# Nanobody loops against an acidic surface of a Fibrobacter DUF3791 protein

This site places aspartates and glutamates beside aromatic and other nonpolar side chains. A binder has to cover the nonpolar groups without stranding the carboxylates, which are costly to take out of water unless they find new partners. The target is a DUF3791 domain-containing protein from an unclassified Fibrobacter, possibly just one domain of it, and the binder is a 122-residue nanobody. All structures and outcomes here come from prediction, and none from measurement.

Target: MCTAKELEFSVFVIHKLASAWGKTPAEVYAVLNDTKILDDYLIPCYDTLHTMGSEAVTAELTDFARERGVAV

Starting nanobody: QVQLQESGGGLVQAGGSLRLSCAKSGRDIIIRTMGWFRQAPGKEREFVAAISGARGRTNYADSVKGRFTILRDKGMNTAYLQMNSLEPEDTAVYYCAAAPVLTDDESLYPFWGQGTQVTVSS

The predicted pose of the binder on its target:
């Protein structure tokens, strides 16, 4: 269960990644959900991640996705 | 809850070496980064080094590049700071910290150890 703020931030990040990865927001959501990055990292670490610049968050999430086998 | 414990501090002569360790326990959230900060008497706390991710991406303060090396064990629960060619200016309390992301900004580290004293005598 996530809060409204966690949801809003996740949507923001998904759209940033969509631009960075050249994918639709729906495709990005599927990646983050299937890899568990959404549930195990993005939502639980909201307090830290939402205070960062979007470029740093994008870089970290891209690296994490690659560790879990995603071609991005 | 994430807990961090430093060890390995002490007194060393200038030119010497020392290795700090930081053990992370607790498994409530994914922590990708472990880092070291230091605070000398009368100074603000400053970034030293950090390591993030399984591929071990690192960042170092300019003042320690070439002398200090941050390492992490394969289990990613222990980080080490190898300090070589120590100078009296390296005297400080060294703090281990953990964050979800690689950064040199201390305000973005939610978890901190209690610190370990390093004293470099000339």
């Amino acid at each position: 269960m996530c809060t409204a703020k966690e949801l809003e931030f996740s949507v923001f990040v998904i759209h940033k990644l969509a631009s960075a990865w050249g994918k639709t927001p729906a495709e990005v959501y599927a990646v983050l959900n299937d890899t568990k990055i959404l549930d195990d990292y993005l939502i639980p670490c909201y307090d830290t991640l939402h205070t960062m610049g979007s470029e740093a968050v994008t870089a970290e999430l891209t690296d994490f996705a690659r560790e879990r086998g995603v071609a991005v | 809850q994430v807990q961090l414990q430093e060890s390995g501090g002490g007194l060393v002569q200038a030119g010497g070496s020392l290795r700090l360790s930081c053990a992370k326990s607790g498994r409530d959230i994914i922590i990708r980064t472990m880092g070291w900060f230091r605070q000398a008497p009368g100074k603000e706390r400053e970034f030293v080094a950090a390591i993030s991710g399984a591929r071990g991406r690192t960042n170092y303060a300019d003042s320690v590049k070439g002398r200090f090396t941050i390492l992490r064990d394969k289990g990613m629960n222990t980080a080490y700071l190898q300090m070589n060619s120590l100078e009296p200016e390296d005297t400080a309390v060294y703090y281990c910290a953990a964050a979800p992301v690689l950064t040199d900004d201390e305000s973005l580290y939610p978890f901190w150890g209690q610190g370990t004293q390093v004293t470099v005598s000339s």

Numbering runs sequentially along each chain, without an antibody scheme. Edits are always in the binder, and each step is compared with the baseline, the best design so far.

## CDR1 and the acidic helix

The first step combines Arg32Tyr and Leu108Ser. Arg32, in CDR1, lies against target Tyr41, Glu60 and Phe64 and forms salt bridges with Glu60, Asp63 and Glu67, while Leu108, in CDR3, rests on target Met52. The calculation disfavors the pair. The pose shifts: Tyr32 meets target Tyr41 and hydrogen-bonds to the Asp40 backbone, and Ser108 only grazes target Thr48. Lost charge pairing is a plausible cause, though the edits cannot be separated.

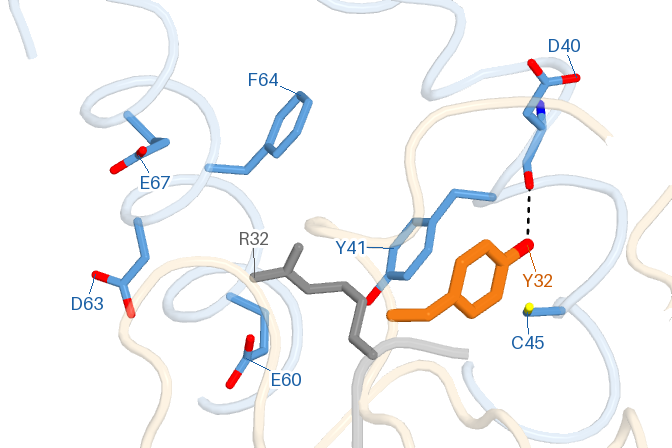
Arg32Tyr near target Asp40, Tyr41, Glu60, Asp63 and Glu67, with the old side chain gray, the new one orange and target residues blue. Dashes in these pictures mark polar contacts in a single prediction; some don't hold up in repeat predictions, and the text doesn't count them.

Next come Ile29Leu, Arg32Lys, Pro100Arg and Leu108Asn. Besides the Arg32 and Leu108 contacts, these involve Ile29, which touches target Pro44 and Cys45, and CDR3's Pro100, which sits on target Cys45 and Thr48 with a backbone hydrogen bond to Tyr41. The set is strongly disfavored, and no reliable pose emerges. Putting polar groups into nonpolar contacts may contribute.

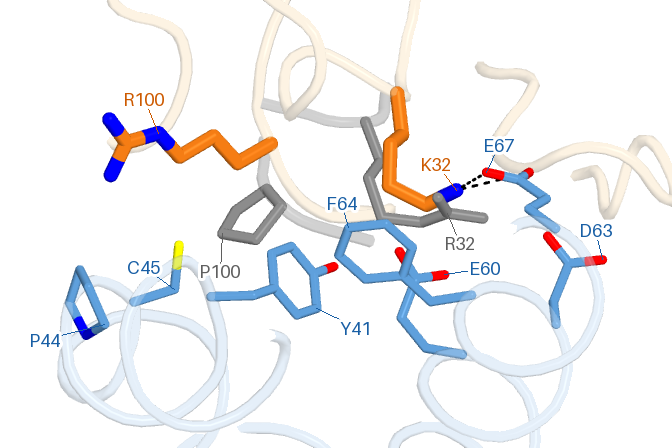
Arg32Lys and Pro100Arg with target Tyr41, Pro44, Cys45, Glu60 and Glu67.

Step 3 makes Ile30Gln, Arg32Gln, Arg55Gly and Arg57Leu. Ile30 covers target Asp40, Tyr41 and Phe64. In CDR2, Arg55 lies near the like-charged target Arg66, and Arg57 pairs with target Glu60 and Asp63. The calculation strongly disfavors this variant and cannot place it with confidence. Any relief near Arg66 is probably outweighed by leaving the acids without their arginine partners.

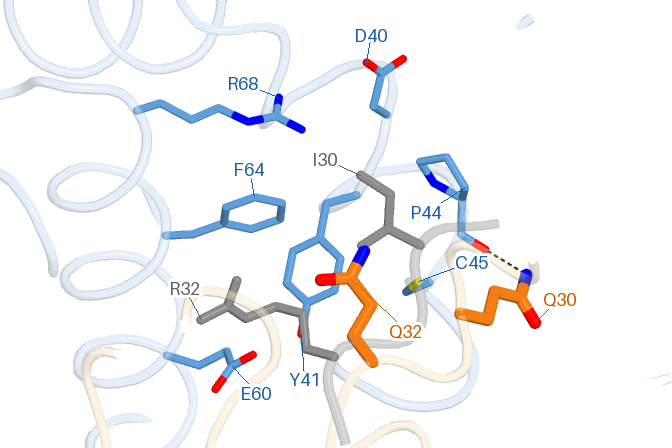
Arg32Gln and Ile30Gln with target Asp40, Tyr41, Glu60 and Phe64.

Ile29Tyr, Arg32Lys, Ser52Arg and Arg57Asp follow, changing the Pro44 contact, both acid-pairing arginines and CDR2's Ser52, which hydrogen-bonds to target Glu60. The result is disfavored. Lys32 keeps target Tyr41 and Phe64 but pairs only with Glu60. Tyr29 hardly reaches the target, Arg52 and Asp57 find no stable partners, and binder Ala54 leaves target Glu67. Lysine seems an incomplete substitute for arginine's broad guanidinium, although the other edits cloud the comparison.

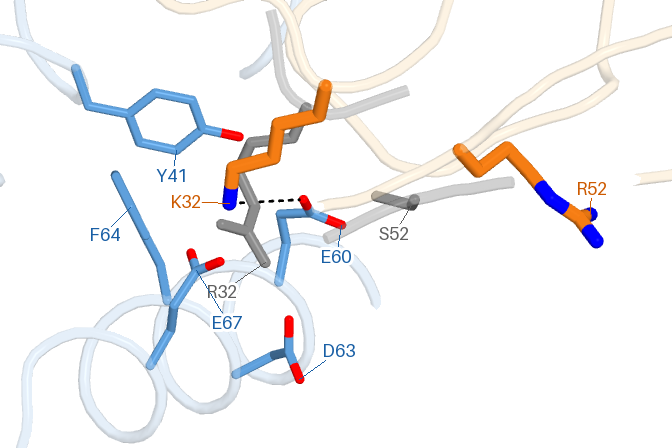
Arg32Lys and Ser52Arg with target Tyr41, Glu60, Asp63, Phe64 and Glu67.

Step 5 is Ile30Leu alone, at the residue covering target Asp40, Tyr41 and Phe64. The calculation is essentially indifferent, and the baseline stays. Leu30 settles on target Pro44 and Cys45 instead, apparently trading one patch for a comparable one.

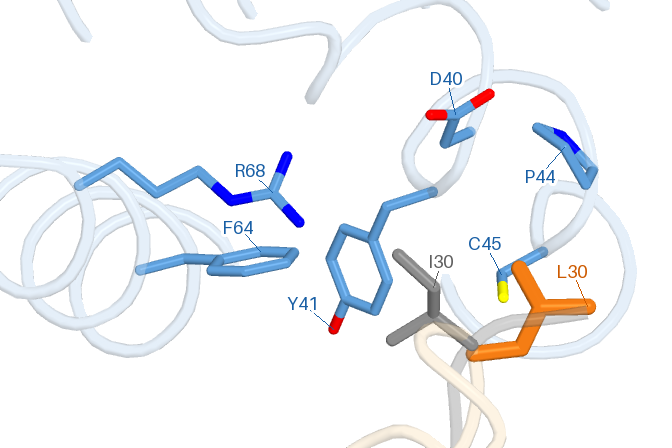
Ile30Leu with target Asp40, Tyr41, Pro44, Cys45 and Phe64.

Arg32Ala, Arg55Ile, Arg57Leu and Leu102Phe replace the same arginines as step 3, along with a CDR3 leucine whose backbone hydrogen-bonds to target Glu60. This combination is heavily disfavored, with no dependable pose. Nonpolar side chains cannot compensate carboxylates, which likely accounts for much of the loss.

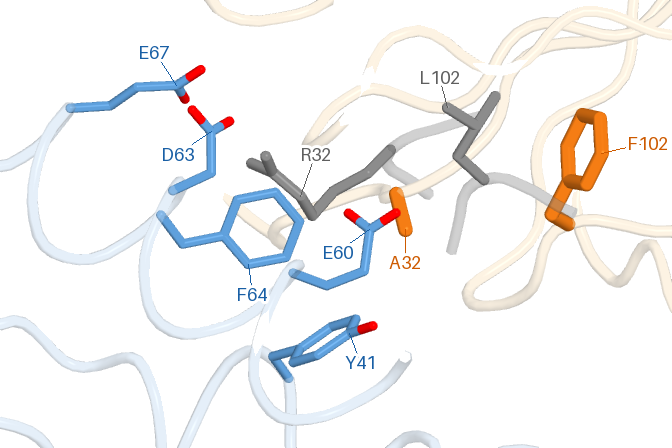
Arg32Ala and Leu102Phe with target Tyr41, Glu60, Asp63 and Glu67.

In step 7, Ile30Tyr and Leu108Gly alter the contacts with target Phe64 and Met52, while Arg32Glu and Arg57Glu reverse the charges facing target Glu60 and Asp63. The calculation strongly disfavors the set and leaves its position uncertain. Repulsion between the new glutamates and the acidic helix is a natural explanation.

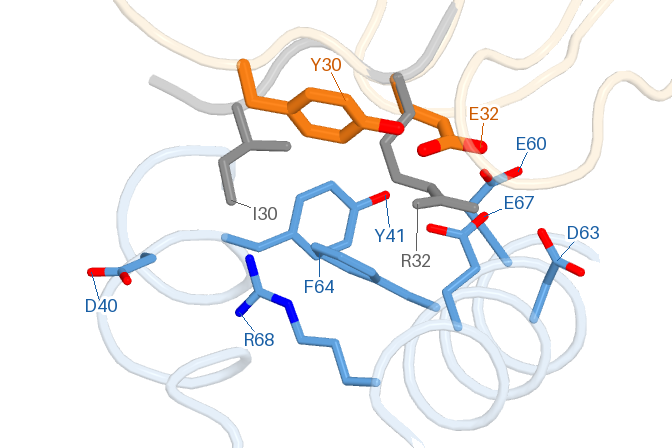
Arg32Glu and Ile30Tyr, laid onto the baseline pose, with target Asp40, Glu60, Asp63, Phe64 and Glu67.

Step 8 changes only Arg32, which touches both the target's aromatic rings and its acids, with Arg32Phe. It is disfavored. Phe32 moves to target Cys45 and the binder shifts, pulling Ile30 off its patch. New salt bridges, from binder Arg27 to target Asp40 and binder Asp28 to target Arg68, apparently do not make up for those lost.

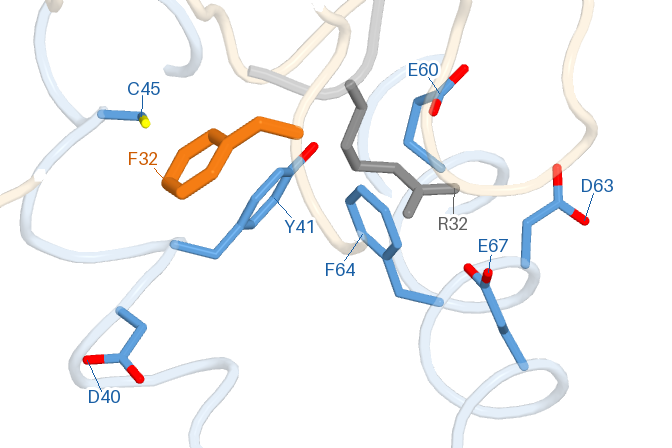
Arg32Phe with target Tyr41, Cys45, Glu60, Asp63, Phe64 and Glu67.

Arg32Val puts a short, branched side chain into that same mixed environment. The calculation disfavors it too, and gives no trustworthy pose. Together, these single edits suggest that nonpolar packing cannot replace arginine's reach and charge.

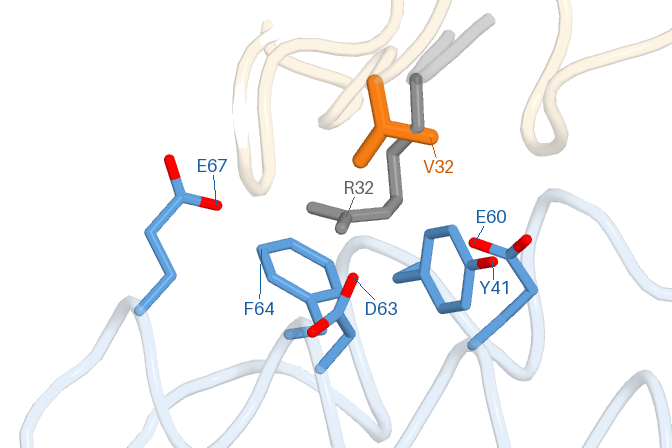
Arg32Val with target Tyr41, Glu60, Asp63, Phe64 and Glu67.

## CDR2 and the CDR3 proline

Step 10 brings Ser52Asn, Arg55Tyr, Arg57Lys and Pro100Leu, changing the CDR2 residues near target Glu60, Asp63 and Arg66 and the proline on target Cys45 and Thr48. The variant is strongly disfavored and has no clear placement. Keeping Arg32 is therefore not enough; crowding at position 52 or a looser CDR3 could be responsible.

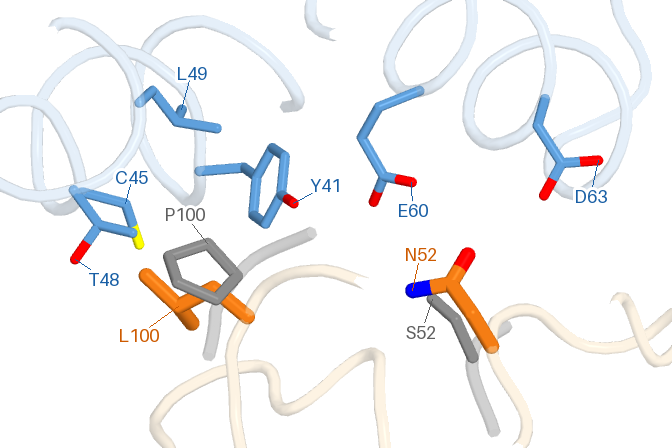
Pro100Leu and Ser52Asn with target Tyr41, Cys45, Thr48 and Glu60.

Ile30Ala, Arg32Pro, Pro100Ile and Leu108Ala then alter residues that touch target Tyr41, the acidic helix and Met52. The calculation weighs heavily against them, and the pose is unresolved. Smaller side chains, lost salt bridges and changed loop geometry may all contribute.

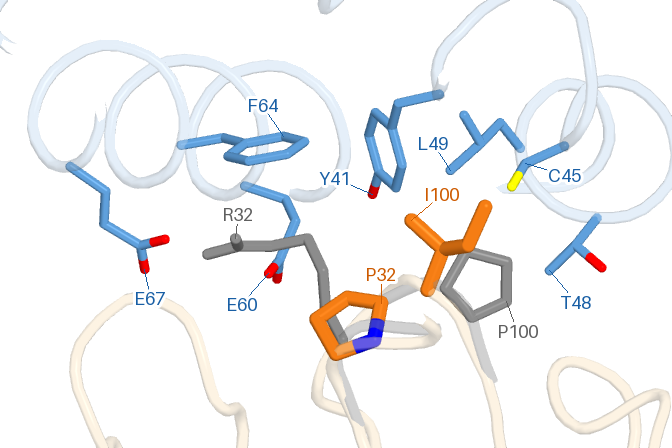
Pro100Ile and Arg32Pro, laid onto the baseline pose, with target Tyr41, Cys45, Thr48 and Glu60.

Step 12 groups Gly53Ile, Arg55Leu, Arg57Glu and Pro100Ile. Gly53 just brushes target Glu67, the arginines face target Arg66, Glu60 and Asp63, and Pro100 bonds to target Tyr41. This is also strongly disfavored, without a credible pose. Proline's ring may hold the backbone ready for that hydrogen bond, but the charge reversal at position 57 could equally explain the result.

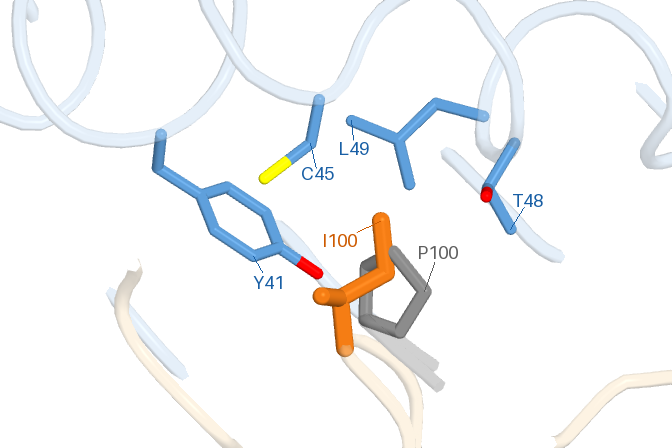
Pro100Ile with target Tyr41, Cys45, Thr48 and Leu49.

## The rim around target Asp40

Step 13 is Asp28Arg, at a CDR1 position with no persistent target contact. The calculation strongly favors it, and it becomes the baseline. Arg28 only skims target Asp40, and binder Pro100 picks up target Leu49. These contacts hardly explain so large a gain; swapping a negative charge for a positive one near an acidic surface may act at longer range.

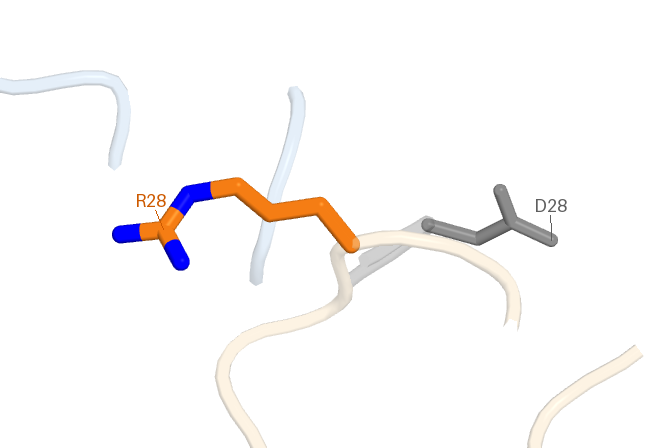
Asp28Arg, with the old binder laid onto the new pose and no target residue close enough to draw.

Ile30Thr and Pro110Lys come next. In this baseline, Ile30 touches target Asp40 and Phe64 and shares a backbone hydrogen bond with Asp40, while Pro110 in CDR3 barely reaches target Thr48. The pair is favored, and both edits carry forward. Thr30 lies on target Cys45, and Lys110 hydrogen-bonds to Thr48. Binder Ile29 moves from target Pro44 to Asp40, and Pro100 loses some packing. The new hydrogen bond may help, but neither edit is isolated.

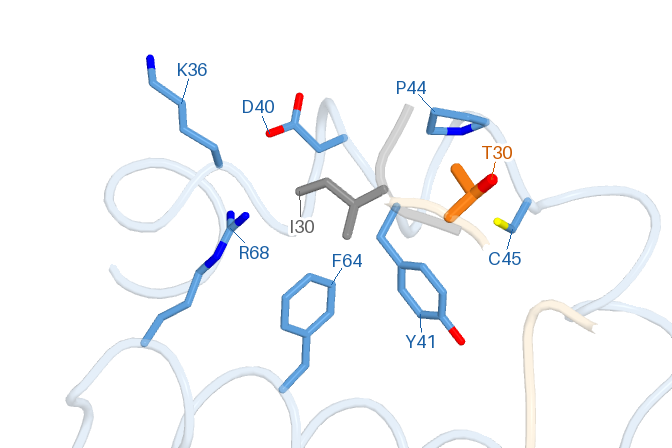
Ile30Thr with target Asp40, Tyr41, Pro44, Cys45 and Phe64.

## The loops facing target Glu60 and Glu67

Step 15, Ser52Lys, replaces the small hydroxyl that hydrogen-bonds to target Glu60. It is strongly disfavored by the calculation, which finds no convincing pose. Although the charge is complementary, lysine may be too long here, consistent with the earlier sets containing arginine or asparagine at this position.

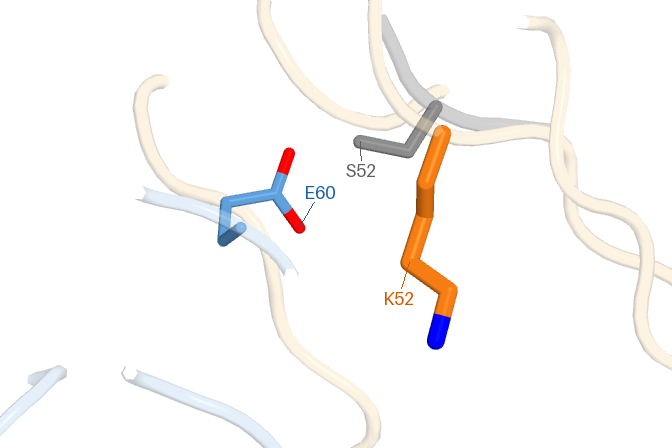
Ser52Lys, laid onto the baseline pose, with target Glu60.

Ala54Leu enlarges a CDR2 residue that rests against target Glu67 and hydrogen-bonds to it through the backbone. The calculation strongly disfavors this edit. Leu54 keeps both interactions, so the contacts leave the penalty unexplained.

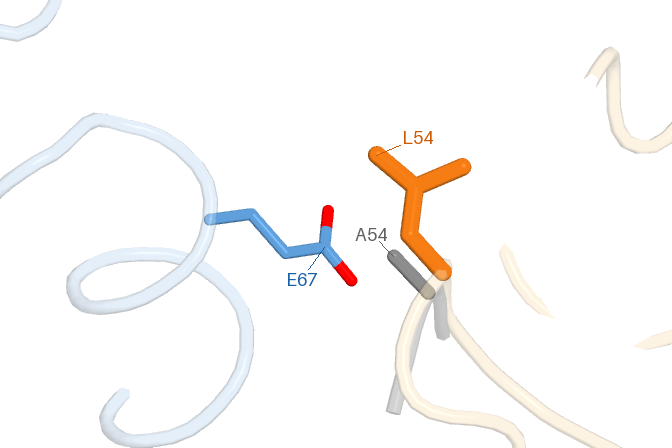
Ala54Leu with target Glu67.

Step 17 combines Ile29Val, Arg32Thr, Val101Thr and Lys110Pro. Ile29 now touches target Asp40 and Phe64, Arg32 pairs with target Glu60 and Glu67, Val101 covers target Leu49, Met52 and Glu60, and Lys110 bonds to target Thr48. The set is heavily disfavored and cannot be placed reliably. Losing Arg32 is a likely factor, and a hydroxyl at position 101 may suit its largely nonpolar surroundings poorly.

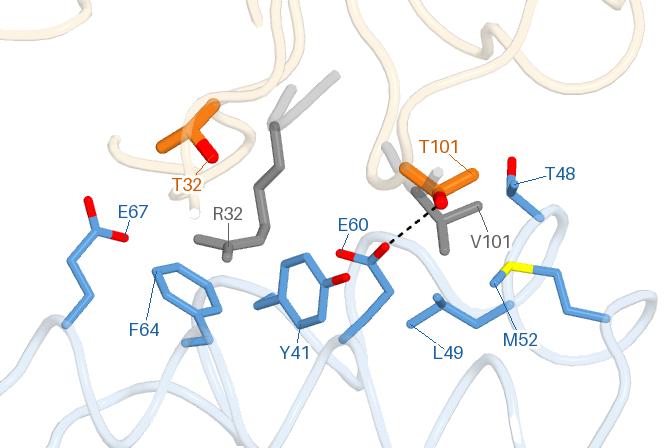
Arg32Thr and Val101Thr with target Tyr41, Leu49, Met52, Glu60 and Glu67.

Ile31Leu, Ala54Leu, Arg55Glu and Leu102Lys make up step 18. Ile31 has no lasting contact and Ala54 meets target Glu67. Arg55 now pairs with target Asp63 while lying against Arg66, and Leu102 bonds to target Glu60 through its backbone. The calculation favors the combination, which becomes the baseline.

Lys102 keeps the backbone bond and adds salt bridges to target Asp63 and Glu67. The pose shifts, letting binder Arg28 pair with target Asp40 and Arg27 touch target Pro44. Leu31 remains free, Leu54 keeps the Glu67 contacts, and Glu55 sits near that same acid. The new salt bridges plausibly drive the gain, though no single edit can be credited. Ala54Leu, costly alone, is carried along in this setting.

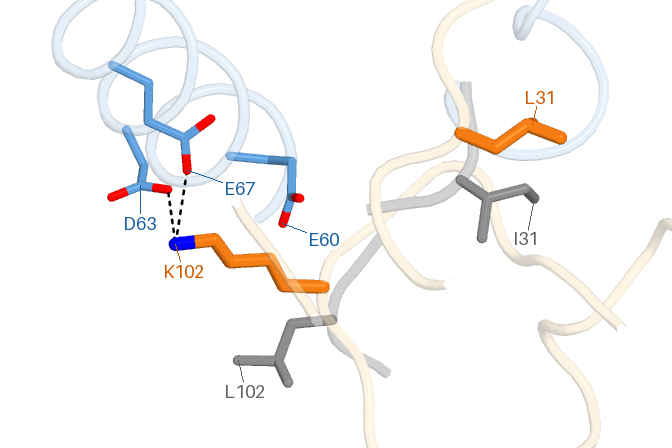
Leu102Lys and Ile31Leu with target Glu60, Asp63 and Glu67.

Step 19 pairs Arg28Lys, at the salt bridge to target Asp40, with Gly53Asp, where glycine lightly touches target Glu67. The pair is disfavored. Lys28 preserves the salt bridge, but Asp53 brings a negative charge near Glu67, and binder Thr30 loses a hydrogen bond to target Arg68. Repulsion from Asp53 is a reasonable suspect, without clearing the lysine.

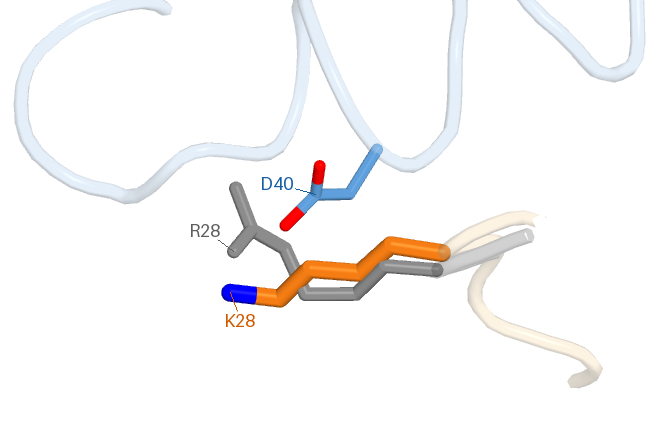
Arg28Lys with target Asp40.

## What the site asks of a binder

The best design is the one from step 18, carrying Asp28Arg, Ile30Thr, Ile31Leu, Ala54Leu, Arg55Glu, Leu102Lys and Pro110Lys. The calculation strongly favors it over the start and predicts its interface with confidence.

Final nanobody: QVQLQESGGGLVQAGGSLRLSCAKSGRRITLRTMGWFRQAPGKEREFVAAISGLEGRTNYADSVKGRFTILRDKGMNTAYLQMNSLEPEDTAVYYCAAAPVKTDDESLYKFWGQGTQVTVSS

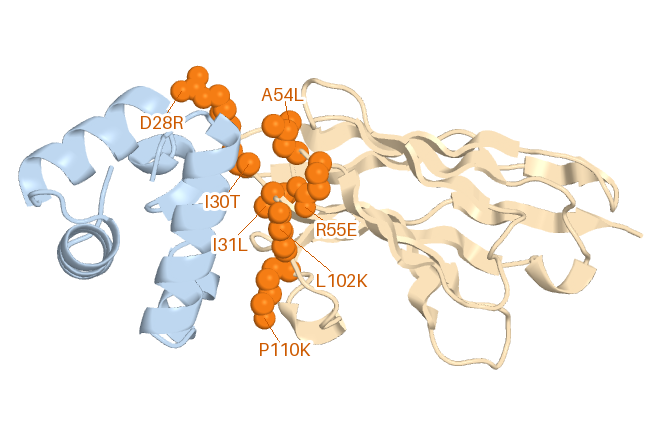
The final complex, with the target pale blue, the binder pale orange and side chains that differ from the start as orange spheres.

The predictions favor long, positive side chains aimed at the target's acids. Binder Arg32 is central, pairing with Glu60, Asp63 and Glu67 while lying on Tyr41 and Phe64, and every variant replacing it is disfavored. Lys102 joins it at Asp63 and Glu67. Arginine at binder position 28, beside target Asp40, is the only edit favored on its own.

Around these charges, the favored design keeps compact nonpolar residues: Ile29 on target Pro44 and Cys45, Pro100 on Cys45 and Thr48, and Val101 on Met52. Their individual importance is less certain, since they change only in groups. Binder positions 30, 54, 100 and 102 make backbone hydrogen bonds to target Asp40, Glu67, Tyr41 and Glu60, respectively. Position 30 accommodates isoleucine, leucine or threonine.

The predictions argue against neutral residues at binder position 32, long side chains at 52, and leucine at 54 without accompanying changes. Acidic residues at 32, 53 or 57 appear only in disfavored sets, although Glu55 is tolerated. Positive charge seems to help where the side chain has room to approach an acid without disturbing the loops around it.